# A nanobody against a plasmid stabilization protein

The target is a plasmid stabilization protein from Campylobacterales, and the sequence used may be a single domain of it.

Target sequence: MRIRRSSRFENELGEIIDYIAKDKKSAAKAFNRNLQSAIEKLIEHPSKGRLSEDGYRELVHKGYTVPYLIDDEVILILGIFNQNEWKQK

Starting nanobody: QVQLQESGGGLVQAGGSLRLSCAASGRTLGLLLMGWYRQAPGKERELVATIISDGYARYADSVRGRFTIARDNAKNTVYLQMNSLNPEDTAVYYCNALVFDFSRGIPVKYWGQGTQVTVSS

Predicted complex (target, then binder):
Amino acid sequence: MRIRRSSRFENELGEIIDYIAKDKKSAAKAFNRNLQSAIEKLIEHPSKGRLSEDGYRELVHKGYTVPYLIDDEVILILGIFNQNEWKQK
Amino acid sequence: QVQLQESGGGLVQAGGSLRLSCAASGRTLGLLLMGWYRQAPGKERELVATIISDGYARYADSVRGRFTIARDNAKNTVYLQMNSLNPEDTAVYYCNALVFDFSRGIPVKYWGQGTQVTVSS
Repeated sequence: MRIRRSSRFENELGEIIDYIAKDKKSAAKAFNRNLQSAIEKLIEHPSKGRLSEDGYRELVHKGYTVPYLIDDEVILILGIFNQNEWKQK
Repeated sequence: QVQLQESGGGLVQAGGSLRLSCAASGRTLGLLLMGWYRQAPGKERELVATIISDGYARYADSVRGRFTIARDNAKNTVYLQMNSLNPEDTAVYYCNALVFDFSRGIPVKYWGQGTQVTVSS
């Protein structure tokens, strides 16, 4: 099992990191470190996230939703979103 | 809401080719992937191919090497080039999109109306 991060995920994560860093740069670095650690744990536990009926999964981390798919030996990270905050405004 | 508009289906002889198109419109900000499923009479709907914005594509084994999925991100449009068609490819082909719904905080699947592909022997 290996992880592939989509360009969408990288762009969305960058925006989240920038948003947090405007308040406190150390919090942004800690957020990214902890998020990447949570994502990497999917290698050992690929089914940890909630399964939808349509075959995708959701990892929830610190109020963010990380949708992903398991495709053969690849865990494909599709994006990262906050339900209520910065993306809708 | 997202709407999916399919085109390109029809009747073709075995060994022939078709190109399907599907355009996504509406609230497409959260669009994560697009693709195609198909359903033959009396069978369950099955994955054909999907693609994400950076071009990573997935194919069912039964179509690998014969079908190619491509995406035009500027138009939110996906294409399925179907080559070397055989009668077993006869099905209704459905466009599909996975879109993050920001108000609900979940990804949601959307489906097109389907387009018939018929491959004659």

The site spans several of the target's strands and an adjoining helix and loops. It mixes nonpolar residues (Pro67, Leu76, Leu78, Phe81) with Tyr56 and charged ones (Arg4, Arg8, Asp54, Asp71). The nanobody approaches with its three binding loops, CDR1, CDR2 and CDR3. Numbering is sequential along each chain, and both chains have an Asp54 and a Tyr56.

All structures and changes in binding described here are predictions, not measurements. Every replacement is in the binder, and each candidate is built from and compared with the running best.

## CDR1 and the tip of CDR3

The first candidate changes Leu29 to Tyr in CDR1 and Phe102 to Tyr in CDR3, and the modelled interface improves. Tyr29 keeps a backbone hydrogen bond to the target's Arg8 and also reaches Lys89. Tyr102 stays against the target's Phe81 and adds Trp86. Broader contact may explain the gain, though neither replacement can be credited alone. Both carry forward.

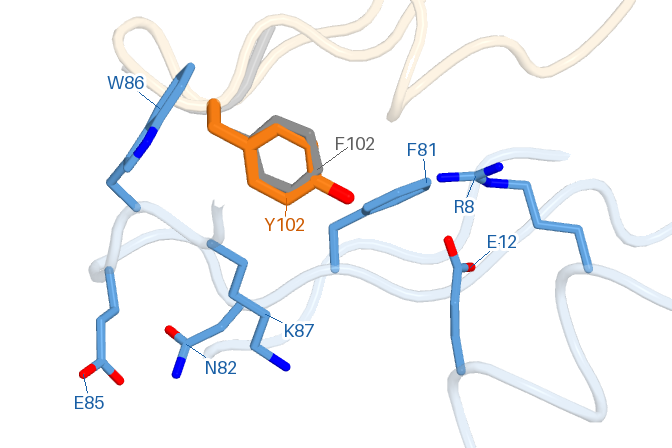
Phe102 (gray) to Tyr (orange), with target residues in blue, including Arg8, Phe81 and Trp86. Here and below, any dashes link polar atoms that lie close in one sampled model; only those that persist from model to model count as bonds in the text.

## CDR2 and its surroundings

Ile52 to Val brings a large predicted loss. Isoleucine touches the target's Ser6 and Leu76, while valine, one carbon smaller, reaches only Leu76. The position seems to need the extra reach.

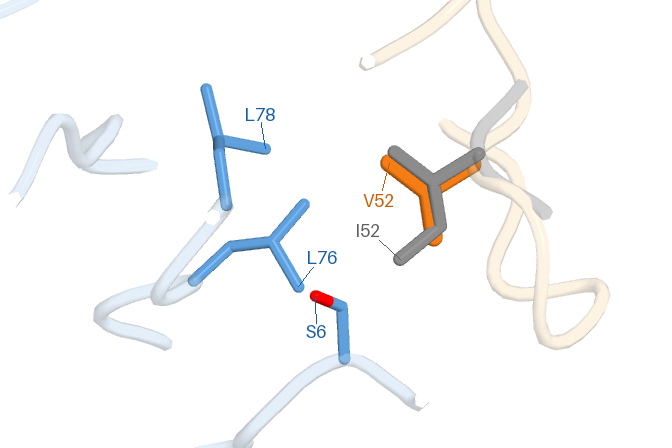
Ile52 to Val, with the target's Ser6, Leu76 and Leu78.

Changing the binder's Tyr56 to Lys is computed to be strongly unfavorable. The tyrosine lies against the target's Arg4 and Leu76 and hydrogen-bonds to Asp71. With lysine, the complex cannot be placed reliably. A flexible, positive side chain is probably a poor substitute for a flat ring beside an arginine.

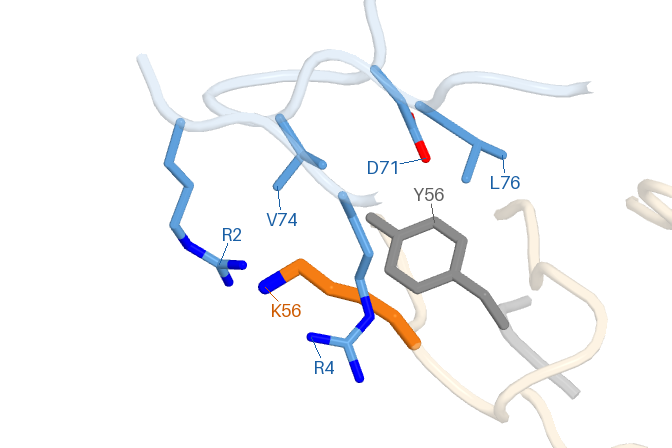
Tyr56 to Lys, with the target's Arg4, Asp71, Val74 and Leu76.

With Arg27 to Phe and Gly30 to Asp in CDR1, plus Ile52 to Ser, the modelled interface deteriorates sharply. No dependable binding arrangement emerges. Beforehand, Arg27 has no consistent partner and Gly30 only grazes the target's Arg8. Shrinking Ile52, which meets Ser6 and Leu76, is a plausible cause given the valine result, but the other replacements may contribute.

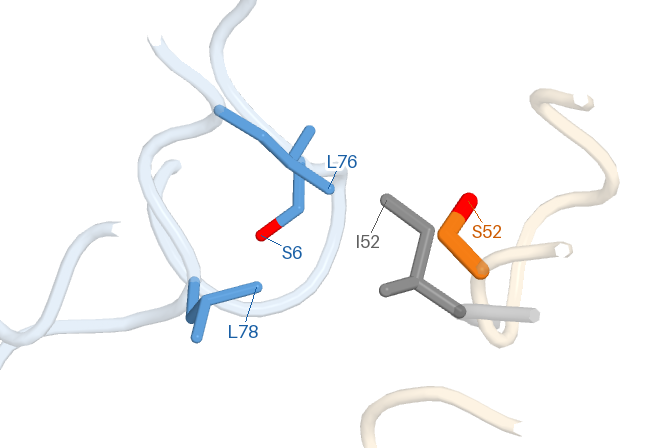
Ile52 to Ser, with the target's Ser6, Leu76 and Leu78.

## Around the target's Phe81 and Tyr56

Tyr29 to Phe together with Tyr102 to Phe gives a predicted loss. Phe29 keeps the backbone bond to the target's Arg8 but leaves Lys89, while Phe102 retains Phe81 and Trp86. Elsewhere, the binder's Asp54 loses its salt bridge to Arg4 and settles against Ser7, and Leu31 gains a backbone bond to Arg8. Removing the hydroxyls seems to shift the fit more widely.

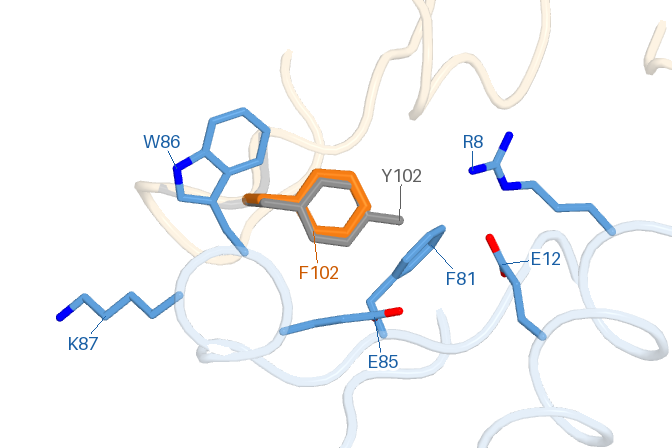
Tyr102 to Phe, with the target's Arg8, Phe81 and Trp86.

Pairing Leu32 to Ile in CDR1 with Leu98 to Trp in CDR3 is computed to be highly unfavorable. Leu32 normally nestles among the target's Pro67, Leu78 and Phe81, and Leu98 rests on its Tyr56. The candidate's placement is uncertain. Either isoleucine's earlier branch point or tryptophan's bulk could spoil a close nonpolar fit.

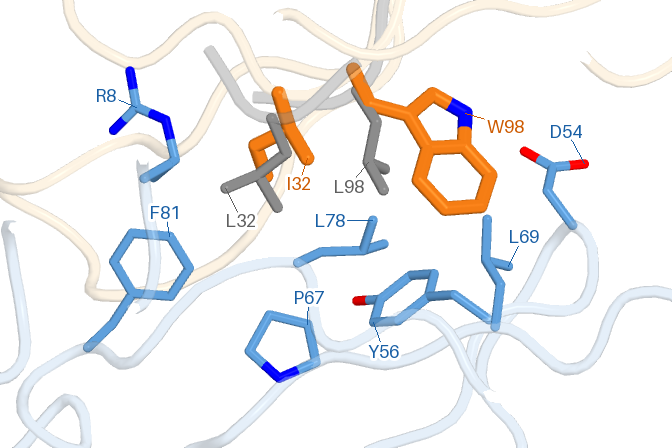
Leu32 to Ile and Leu98 to Trp, with the target's Tyr56, Pro67, Leu78 and Phe81.

The modelled interface deteriorates with Leu98 to Phe and Tyr102 to Arg. Phe98 keeps the target's Tyr56 and adds Leu78. Arg102 forms a salt bridge with Glu85 and still touches Trp86, but gives up Phe81. The binder's Tyr29 also leaves Lys89, and Ile52 leaves Leu76. The new charge pair apparently does not make up for the lost packing.

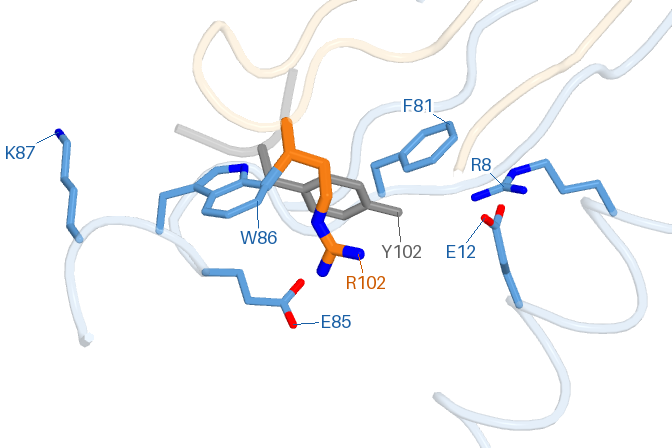
Tyr102 to Arg, with the target's Phe81, Glu85 and Trp86.

Lys109 to Gln, in CDR3, yields a large predicted gain. Lysine simply lies against the target's Asp54. Glutamine hydrogen-bonds to that residue and to the backbone of Glu53, and touches the target's Tyr56. Its amide, able to donate and accept hydrogen bonds, may fit this acidic edge better than an opposite charge does.

CDR1 also gains contacts, with Leu31 and Leu32 engaging the target's Arg8 and Leu33 its Tyr56. The gain comes despite the loss of salt bridges to Arg4 and Asp71 and of Pro107's backbone bond to the target's Tyr56. Gln109 joins the running best.

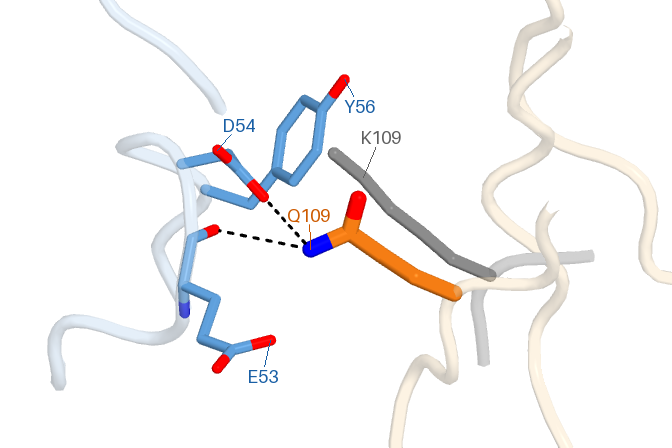
Lys109 to Gln, with the target's Glu53, Asp54 and Tyr56.

For Phe100 to Tyr, in CDR3, the predicted loss is large. Phenylalanine contacts the target's Thr65 and Phe81, whereas tyrosine keeps only Phe81. The binder's Leu33 gains Leu78, but Leu31 and Leu32 lose their contacts with Arg8. There may be no comfortable room here for a hydroxyl.

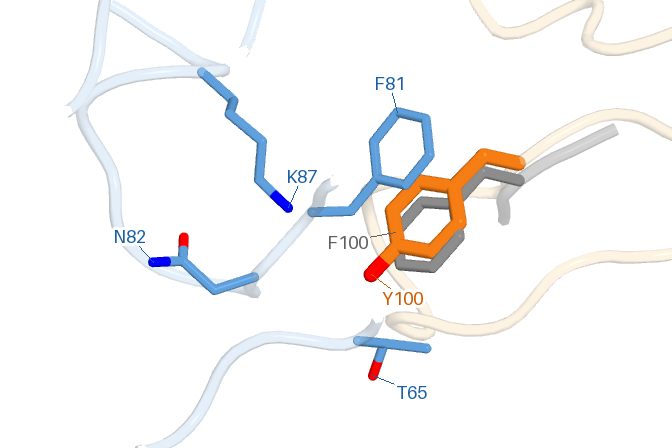
Phe100 to Tyr, with the target's Thr65 and Phe81.

## Near the target's Arg8 and Glu58

Tyr29 to Phe on its own is computed to be markedly unfavorable. Both residues make the same backbone bond to the target's Arg8, so local contacts do not explain the result. Farther away, the binder's framework Tyr37 loses the target's Asp54 and Tyr56, and its Arg58 loses a hydrogen bond to that same tyrosine.

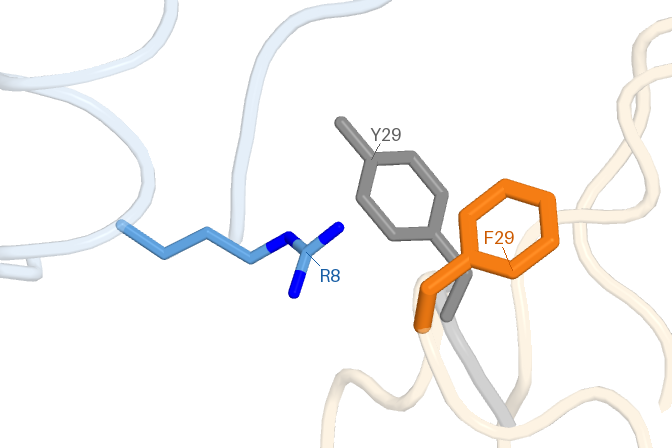
Tyr29 to Phe, with the target's Arg8.

Combining Tyr29 to Phe, Leu31 to Ile and Pro107 to Thr is computed to be favorable. Positions 29 and 31 keep their backbone bonds to the target's Arg8, and Phe29 touches Lys89. In CDR3, Pro107 only rests against the target's Glu58 and Pro67. Threonine retains Pro67 and hydrogen-bonds to Glu58 through both backbone and side chain, although Gln109 loses its bond to Glu53 and Tyr102 leaves Glu85.

Threonine offers a backbone NH and a hydroxyl that proline lacks, making it a plausible contributor, but no candidate isolates it. The effect of Phe29 evidently depends on context. All three replacements carry forward.

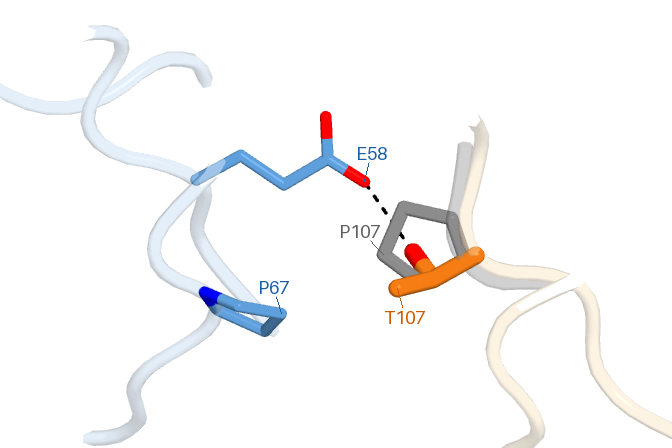
Pro107 to Thr, with the target's Glu58 and Pro67.

## CDR2 and CDR3 along the target's strands

Ser53 to Arg and Arg58 to Gly in CDR2, with Tyr102 to His, produce a large predicted loss. Position 53 has no steady partner either way. Arg58 hydrogen-bonds to the target's Tyr56 and lies along Leu69 and Asp71, while glycine only brushes Asp71. His102 keeps Phe81 but lacks the hydrogen bond that Tyr102 now makes to Arg8. The binder's Tyr56 also loses Asp71. New bonds from its Asn96 and Gln109 apparently cannot compensate.

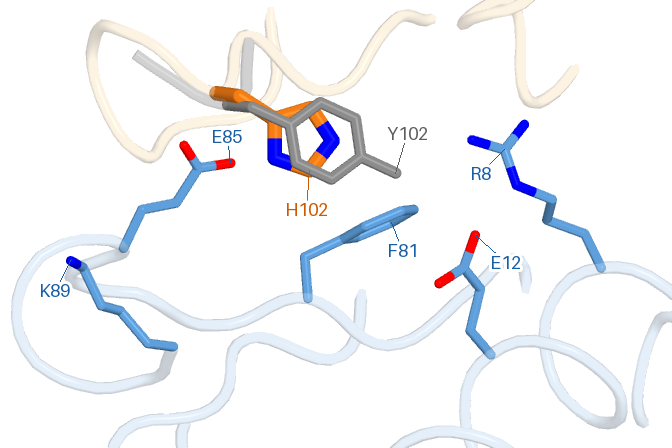
Tyr102 to His, with the target's Arg8 and Phe81.

Under Arg58 to Glu and Gly105 to Asp, the modelled interface deteriorates severely. No reliable placement is found. Glu58 in the binder would put negative charge beside the target's Asp71, so repulsion is a reasonable guess. Gly105, in CDR3, only skims Thr65 and Gln83, and its part is unclear.

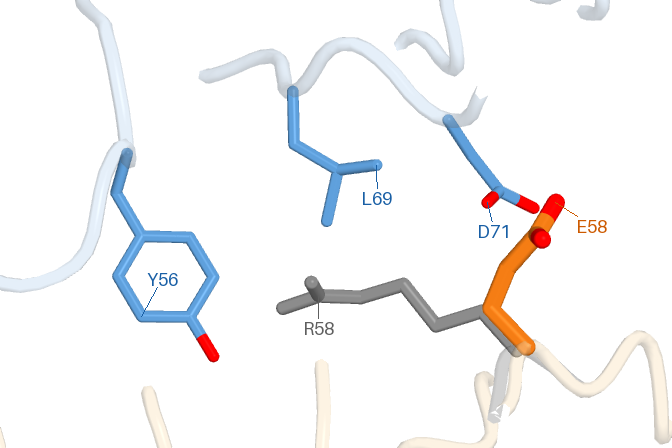
Arg58 to Glu, laid onto the earlier design's pose, with the target's Tyr56, Leu69 and Asp71.

Thr107 to Trp results in a large predicted loss. Tryptophan spreads over the target's Tyr56, Arg57, Glu58 and Pro67, but forfeits threonine's hydrogen bonds to Glu58. The binder's Ile31 also loses its bond to Arg8, and Arg58 its bond to the target's Tyr56. Well-placed polar groups seem to matter more here than coverage.

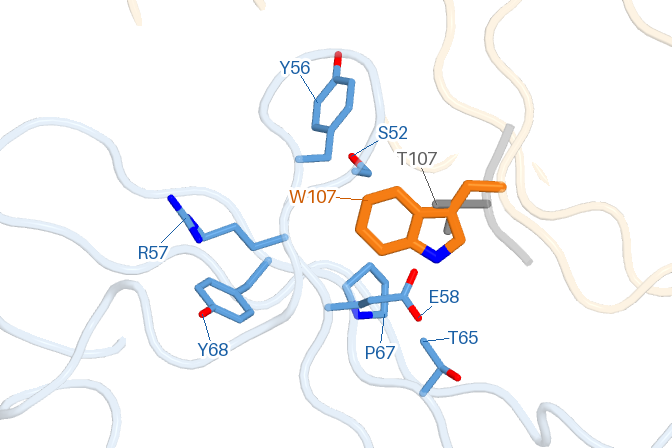
Thr107 to Trp, with the target's Tyr56, Arg57, Glu58 and Pro67.

Ile52 to Leu with Tyr102 to Phe is computed to be very unfavorable. Leucine branches differently and trades the target's Ser6 and Leu76 for Leu78. Phe102 keeps Phe81 but has no hydroxyl to bond with Arg8. The binder's Arg58 regains a salt bridge to Asp71, while Leu32 leaves Arg8. Either replacement could be responsible.

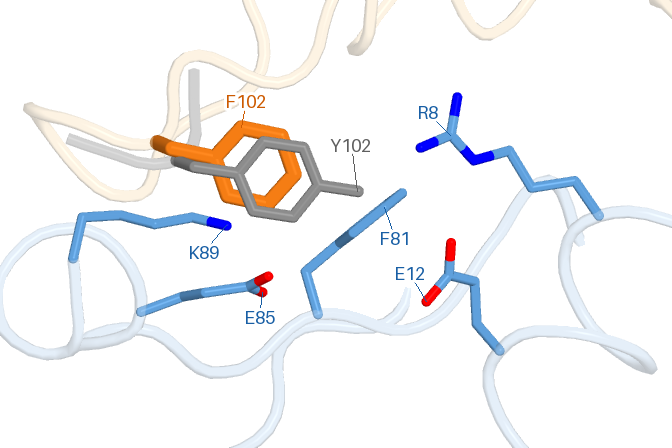
Tyr102 to Phe, with the target's Arg8 and Phe81.

A large predicted loss follows Leu32 to Asp, Tyr56 to Glu and Thr107 to Arg. The complex has no trustworthy arrangement. Asp32 would bring charge among the target's Pro67, Leu78 and Phe81. Glu56 removes a ring that spans Arg4, Asp71, Val74 and Leu76, and Arg107 displaces Glu58's hydrogen-bonding partner. Any of these might be costly.

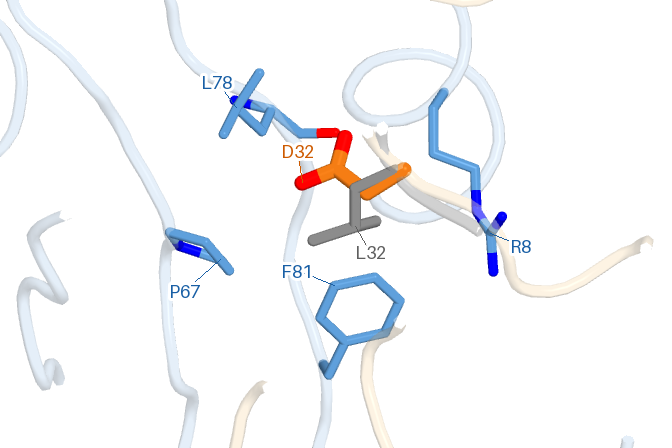
Leu32 to Asp, laid onto the earlier design's pose, with the target's Arg8, Pro67, Leu78 and Phe81.

When the binder's Tyr56 goes to Gln and Arg58 to Met, the modelled interface deteriorates greatly. Glutamine hydrogen-bonds to the target's Arg4 but abandons Asp71, Val74 and Leu76. Methionine keeps Leu69 and Asp71 and adds Leu76, yet loses the bond to the target's Tyr56. Each seems to do only part of its predecessor's job.

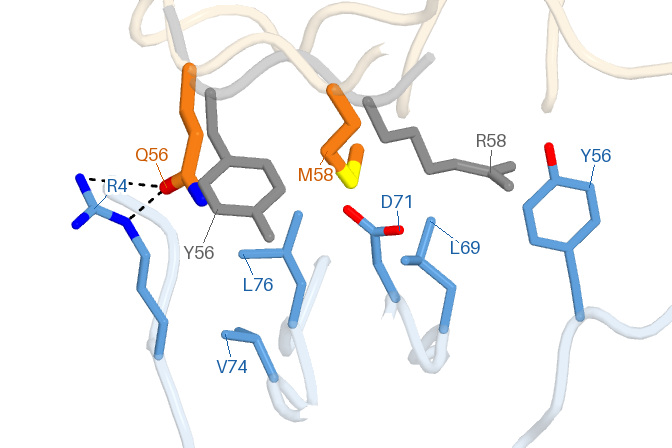
Tyr56 to Gln and Arg58 to Met, with the target's Arg4, Tyr56, Leu69, Asp71, Val74 and Leu76.

## The whole interface

The overall best is the candidate that introduces Thr107. It differs from the start by Leu29 to Phe, Leu31 to Ile, Phe102 to Tyr, Pro107 to Thr and Lys109 to Gln. Its predicted gain over the start is large, and its interface is modelled with confidence.

Final nanobody: QVQLQESGGGLVQAGGSLRLSCAASGRTFGILLMGWYRQAPGKERELVATIISDGYARYADSVRGRFTIARDNAKNTVYLQMNSLNPEDTAVYYCNALVFDYSRGITVQYWGQGTQVTVSS

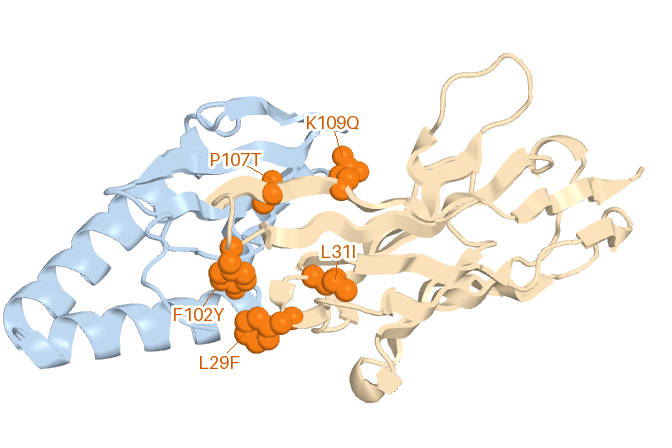
The final complex, with the target pale blue, the binder pale orange and side chains that differ from the start as orange spheres.

The predictions favor closely fitted nonpolar side chains on the binder: Leu32 among the target's Pro67, Leu78 and Phe81, Ile52 against Ser6 and Leu76, Leu98 on Tyr56, and Phe100 between Thr65 and Phe81. They favor tyrosines at binder positions 56 and 102, where the ring packs and the residue also hydrogen-bonds, to Asp71 and Arg8 respectively. The binder's Arg58 suits the stretch between the target's Tyr56 and Asp71.

Along the acidic edge, they favor neutral hydrogen-bonding residues: Gln109 at the target's Asp54 and Thr107 at its Glu58. Positions 29 and 31 hold Arg8 through their backbones, with a less clear side-chain preference.

They disfavor shrinking position 52, putting lysine at 56, adding a hydroxyl at 100 and placing a bulky ring at 107. Evidence against charge at 32 or an acid at 58 comes only from combined replacements. Extra salt bridges or broader coverage alone do not ensure a predicted gain.